# Mutating a nanobody against a Rhizobium DUF1902 protein

The target is a DUF1902 domain-containing protein from Rhizobium.

Target sequence: MKHASIVVRADWDEEAGVWVASSNDIDGLAIEAHTFEALKAKVAAAITDLFELNGFSSSLPEIPIHIMAGQIVRIPNPTC

Starting nanobody, numbered sequentially rather than by an antibody scheme: EVQLVESGGGLVQAGGSLRLSCVASGIISSSNVLAWYRQPPGNERDWVATINGRRPIYADSVKGRFTVSRDNAKNTLYLQMNSLEPEDTATYYCWDFDRRIWGQGTLVTVSS

Every structure and change in binding here comes from a computational prediction of the variant's interface, not from measurement.

## Trial 1: Arg100→Lys

The prediction places Arg100→Lys about level with the starting nanobody, which remains the working design. In the binder's CDR3, Arg100 lies against target Asp49 and forms salt bridges with both it and Glu52. Lysine keeps only the Asp49 bridge, and binder Thr50 loses its hydrogen bond to the backbone of target Gly28. One charge pair seems to be enough at position 100.

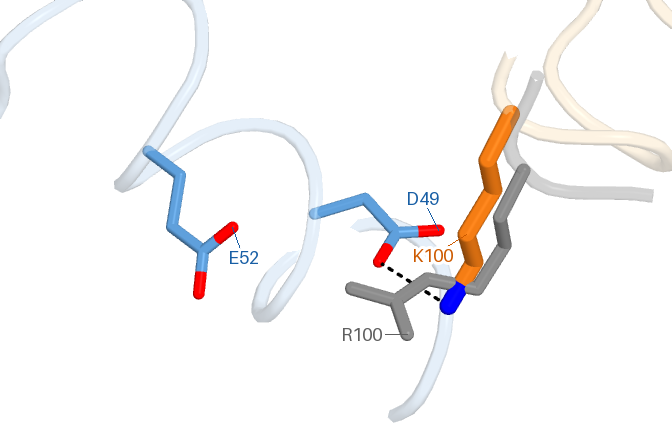
Arg100→Lys beside target Asp49 and Glu52, with the old side chain in gray, the new one in orange and target residues in blue. Throughout, dashed lines are the polar contacts of just the one model drawn; the discussion ignores those that don't recur across predictions.

## Trial 2: Val33→Trp + Gly53→Tyr + Arg55→Lys

With Val33→Trp + Gly53→Tyr + Arg55→Lys, the modelled grip is about as tight as before, so the working design stands. In CDR1, Val33 only grazes target Ala30 and Ile31, whereas tryptophan hydrogen-bonds to the Gly28 backbone and contacts Leu29, Ile31, Ala46 and Leu50. In CDR2, Tyr53 settles against target Glu32, but Lys55 gives up arginine's salt bridges to target Asp13 and Glu32. Binder Thr50 also loses its hydrogen bond, and Asn52 its contact with target Glu32. Gains and losses may simply cancel.

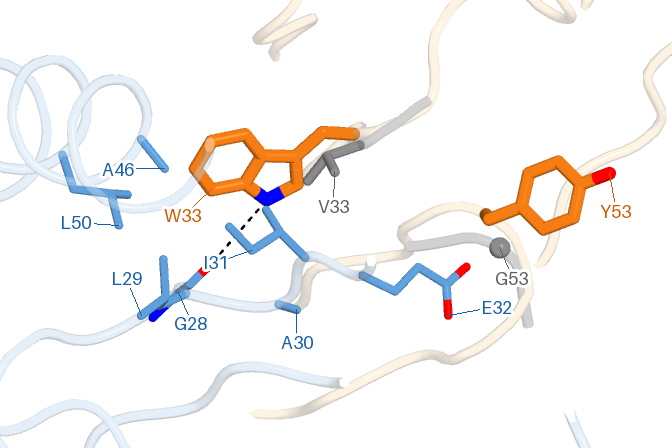
Val33→Trp and Gly53→Tyr with target Gly28 through Glu32, Ala46 and Leu50.

## Trial 3: Ile57→Gln

Predicted affinity falls with Ile57→Gln, and the mutation is dropped. Ile57, in CDR2, rests on Gly28 and Ala30 of a target loop. A flexible polar side chain may cover that small patch less well in this setting, though the variant has no reliable pose to inspect.

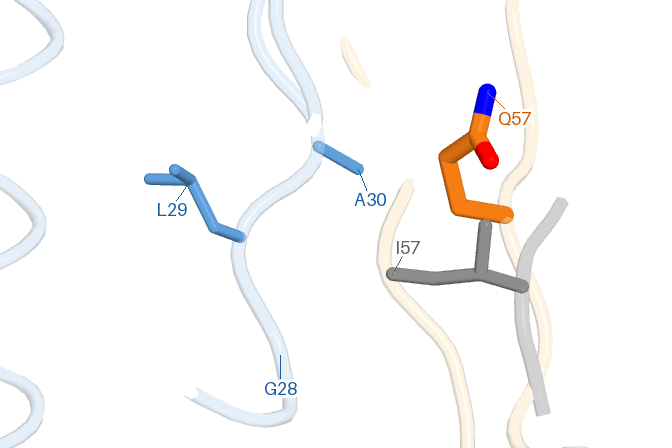
Ile57→Gln beside target Gly28, Leu29 and Ala30.

## Trial 4: Ile57→Leu + Phe97→Trp + Arg100→Gln

Modelling ranks Ile57→Leu + Phe97→Trp + Arg100→Gln below the working design, and none is kept. The mutations alter Ile57's loop contact, Arg100's charge and the CDR3 ring, Phe97, that lies on the target's helical Asp49, Leu50 and Leu53. The new complex is too uncertain to interpret, and no single mutation can be blamed.

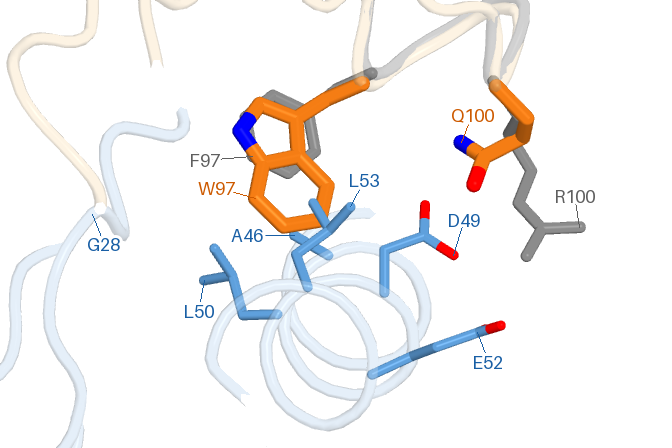
Phe97→Trp and Arg100→Gln, overlaid on the earlier design's pose, near target Ala46, Asp49, Leu50, Glu52 and Leu53.

## Trial 5: Arg55→Tyr

The Arg55→Tyr variant is predicted to hold the target more loosely, so arginine stays. Binder Arg55 bridges Asp13 and Glu32 on the target's strands and leans on Val20. Losing the charge could explain the drop, but the tyrosine cannot be placed with confidence, and trial 2 loses the same bridges at no net cost alongside other mutations.

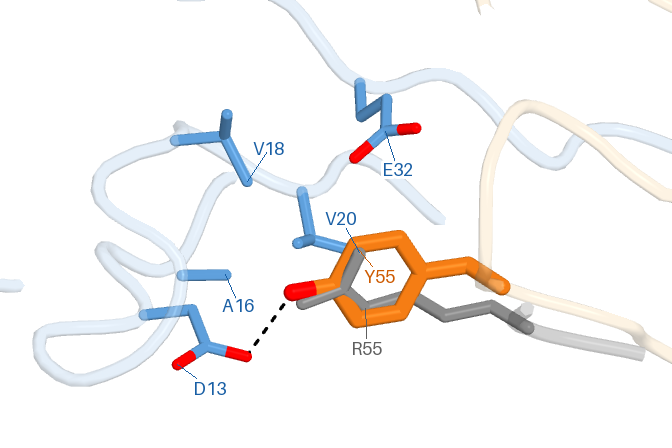
Arg55→Tyr among target Asp13, Ala16, Val18, Val20 and Glu32.

## Trial 6: Thr50→Arg

Thr50→Arg lowers the computed affinity and is set aside. Thr50, in CDR2, hydrogen-bonds to the backbone of target Gly28 and touches Ala30. No dependable pose emerges, but a long charged side chain probably fits poorly so close to the loop.

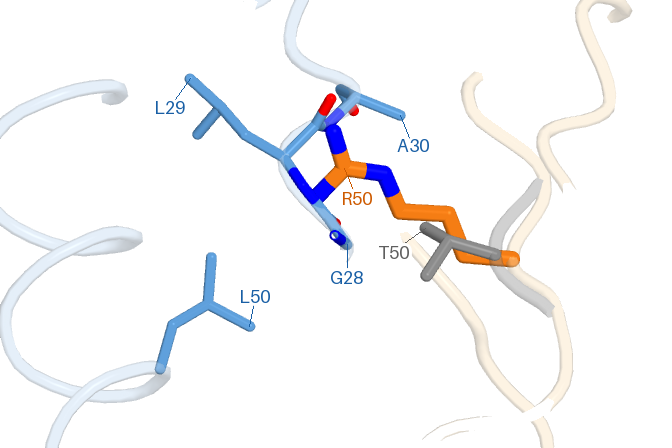
Thr50→Arg, overlaid on the earlier design's pose, with target Gly28, Leu29, Ala30 and Leu50.

## Trial 7: Trp95→Phe

The calculation puts Trp95→Phe behind the working design, which keeps its tryptophan. This CDR3 residue sits against target Leu53, as do the binder's framework residues Tyr37 and Trp102. A smaller ring may enclose the leucine less completely, although the variant's geometry is unresolved.

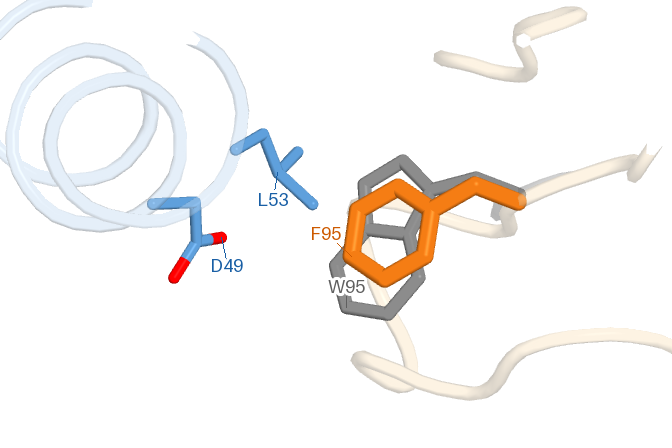
Trp95→Phe near target Asp49 and Leu53.

## Trial 8: Arg100→Tyr

Arg100→Tyr loosens the predicted grip and is not carried forward. Its pose is uncertain, but a neutral ring cannot form arginine's salt bridges with target Asp49 and Glu52. Since lysine is tolerated, positive charge is likely what matters here.

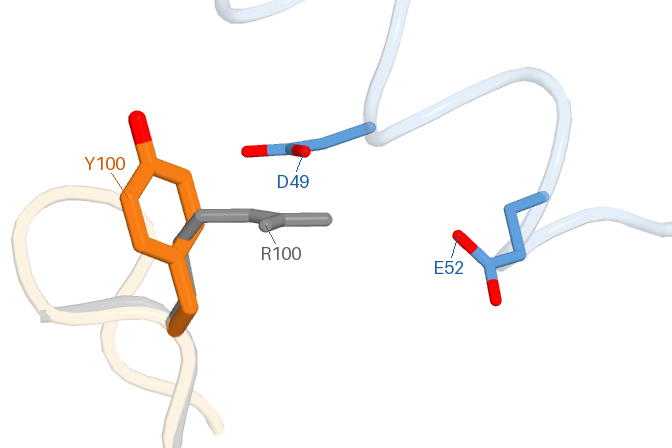
Arg100→Tyr, overlaid on the earlier design's pose, beside target Asp49 and Glu52.

## Trial 9: Asn52→Thr

Predicted affinity rises with Asn52→Thr, which joins the working design. In CDR2, Asn52 hydrogen-bonds to the backbone of target Ala30 and contacts Ala30 and Glu32. Threonine gives up the bond but keeps both contacts and adds Ile31, while binder Tyr37 gains packing against target Asn54. The compact, branched side chain may fit this stretch of strand well enough to outweigh the lost bond.

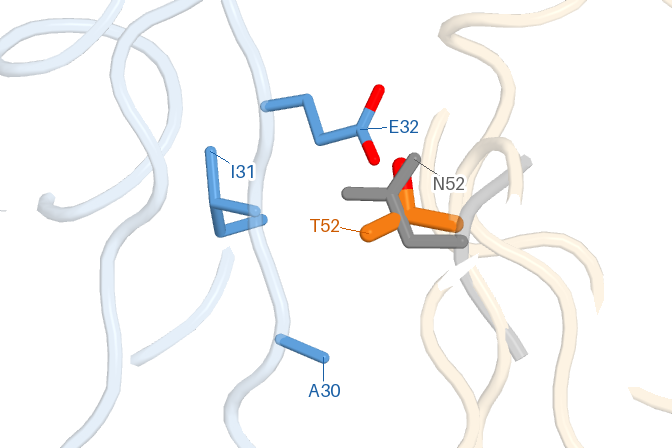
Asn52→Thr against target Ala30, Ile31 and Glu32.

## Trial 10: Val33→Ser + Arg55→Tyr + Ile57→Gln

The prediction places Val33→Ser + Arg55→Tyr + Ile57→Gln far above the working design, and all three are carried forward. Ser33 exchanges valine's contact with target Ile31 for a hydrogen bond to the Ala30 backbone. Tyr55 loses the salt bridges but hydrogen-bonds to target Asp13 and lies against it and Val20. Gln57 only brushes the target, where isoleucine covered Gly28 through Ala30.

Other contacts shift too. Binder Thr52 gains a hydrogen bond to the backbone of target Glu32, Thr50 closes on target Gly28, and Phe97 trades target Asp49 for Ala46, while Tyr37 loses its added packing.

Arg55→Tyr and Ile57→Gln each do worse alone in the starting nanobody. Their effects may depend on having Ser33 and Thr52 nearby, but this trial cannot divide the credit.

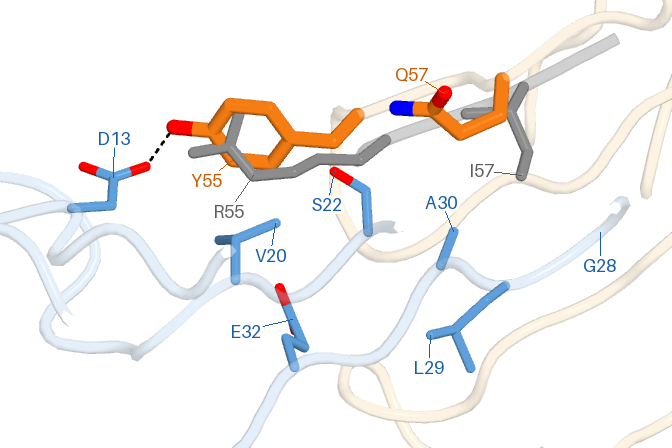
Arg55→Tyr and Ile57→Gln with target Asp13, Val20, Ser22, Gly28 through Ala30, and Glu32.

## Trial 11: Ser31→Tyr

The modelled hold of Ser31→Tyr is weaker than before, so serine remains. This CDR1 position hydrogen-bonds through its backbone to target Lys42. Tyrosine preserves that bond and adds contacts with target Val18, Glu32 and His34, so the contacts do not explain the decline.

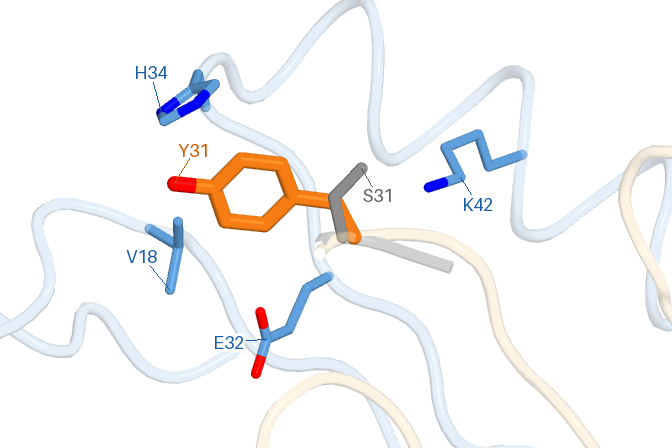
Ser31→Tyr with target Val18, Glu32, His34 and Lys42.

## Trial 12: Ser33→Val

Computed affinity drops sharply with Ser33→Val, and the reversion is discarded. Valine regains its contact with target Ile31 but cannot hydrogen-bond through its side chain to the Ala30 backbone, and binder Thr50 loses its packing against target Gly28. New contacts from binder Gln57 and Phe97 do not compensate. This isolates Ser33 as important to the working design, probably because its hydroxyl anchors the target loop.

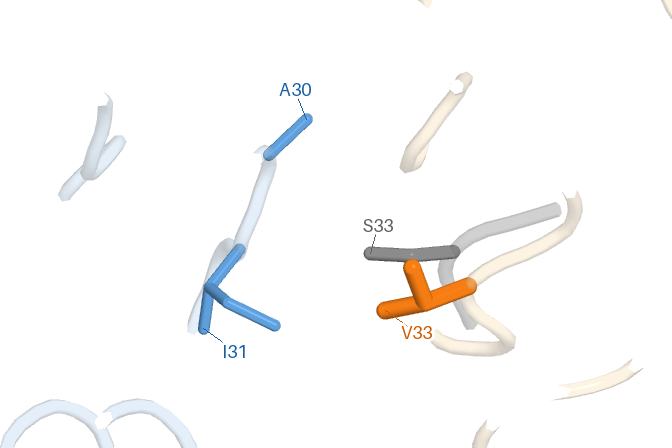
Ser33→Val beside target Ala30 and Ile31.

## Trial 13: Ser33→Ile + Thr50→Glu + Tyr55→Lys

Modelling ranks Ser33→Ile + Thr50→Glu + Tyr55→Lys far below the working design, which is unchanged. The mutations remove three hydroxyl-bearing side chains that hydrogen-bond to target Ala30, Gly28 and Asp13, respectively. That is a plausible cause, but there is no trustworthy pose and the effects cannot be separated.

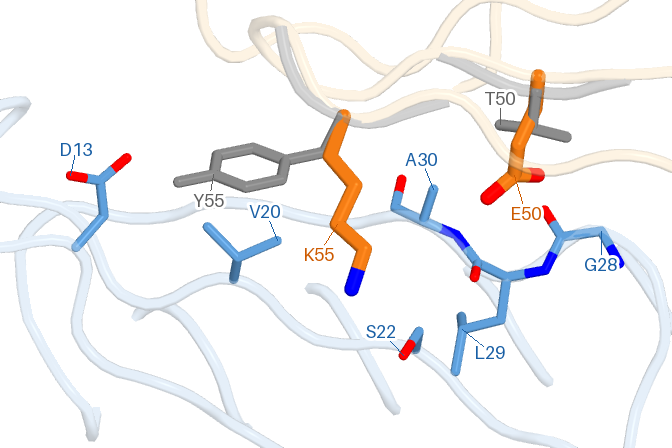
Tyr55→Lys and Thr50→Glu, overlaid on the earlier design's pose, with target Asp13, Val20, Ser22 and Gly28 through Ala30.

## Trial 14: Arg54→Ile

Arg54→Ile gives a much looser predicted grip and is rejected. Neither residue makes a consistent target contact from this CDR2 position, so the contacts offer no explanation. Arginine might support the loop's shape or attract the acidic target from a distance, but both ideas are conjecture.

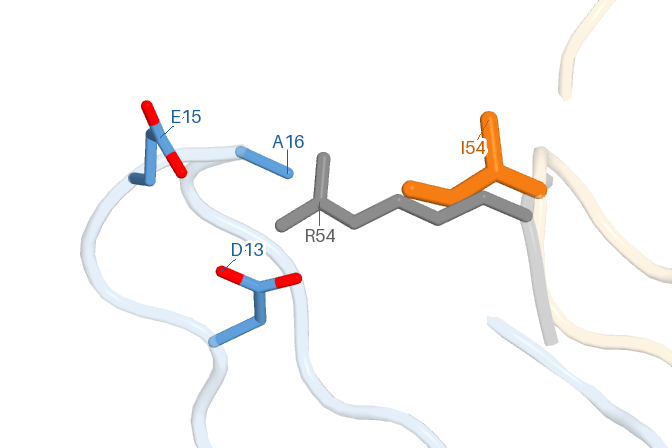
Arg54→Ile with target Asp13, Glu15 and Ala16.

## Trial 15: Tyr55→Leu

Expected affinity decreases with Tyr55→Leu, so tyrosine is retained. Leucine still reaches target Val20 but loses both the hydrogen bond and the packing with Asp13. Hydrophobic contact alone appears to do only part of tyrosine's job.

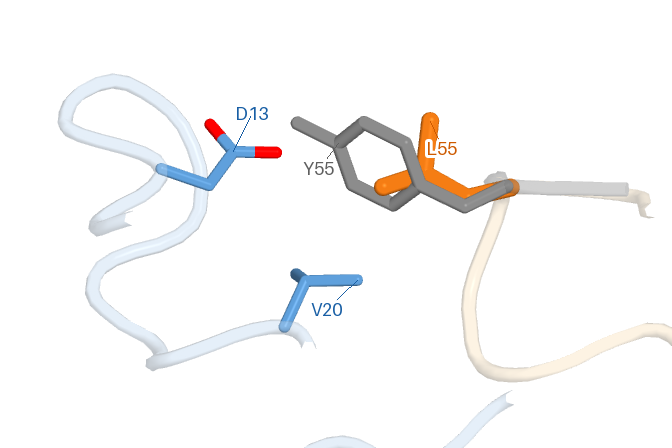
Tyr55→Leu beside target Asp13 and Val20.

## Trial 16: Phe97→Ser

The calculation puts Phe97→Ser far behind the working design, and phenylalanine stays. Its ring covers Ala46 and Leu50 on the target helix, whereas serine scarcely reaches Asp49. Binder Gly53 and Gln57 gain hydrogen bonds, while Thr50 loses its own. Uncovering the hydrophobic face of the helix is the likeliest cost.

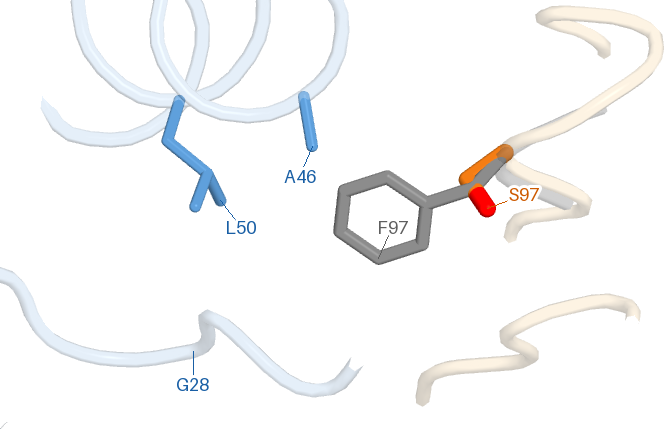
Phe97→Ser with target Gly28, Ala46 and Leu50.

## The final design and what the target favors

The best design is that of trial 10, carrying Val33→Ser + Asn52→Thr + Arg55→Tyr + Ile57→Gln. It is predicted to bind far better than the start, with moderate confidence in the modelled interface.

Final sequence: EVQLVESGGGLVQAGGSLRLSCVASGIISSSNSLAWYRQPPGNERDWVATITGRYPQYADSVKGRFTVSRDNAKNTLYLQMNSLEPEDTATYYCWDFDRRIWGQGTLVTVSS

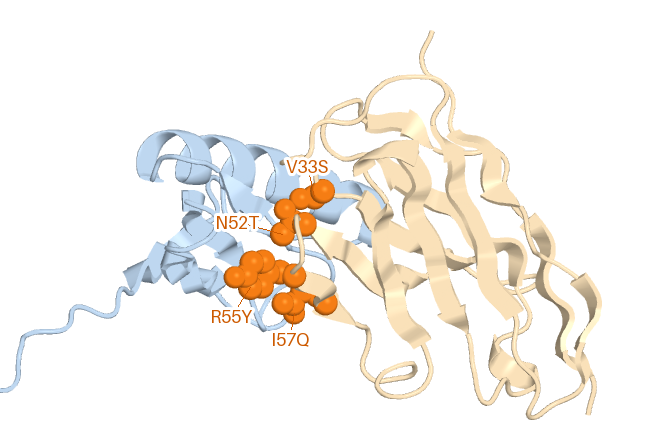
The final complex, with the target in pale blue, the binder in pale orange and side chains that differ from the start as orange spheres.

Along target Gly28 through Glu32, the predictions favor small hydroxyl side chains that hydrogen-bond to the backbone: binder Ser33, Thr50 and Thr52, flanked by Trp47 on target Asp27 and Gly28. In that setting they favor tyrosine at binder position 55, engaging both target Asp13 and Val20. Gln57 has no demonstrated benefit of its own.

Against the target helix, they favor aromatic rings and a positive charge. Binder Phe97 covers target Ala46 and Leu50, binder Tyr37, Trp95 and Trp102 surround target Leu53, and arginine or lysine at position 100 pairs with target Asp49.

In the binder, the predictions argue against shrinking Trp95 or Phe97, neutralizing position 100, putting a long charged residue at 50 or restoring valine at 33. They also favor leaving Ser31 and Arg54 alone, for reasons the contacts do not reveal.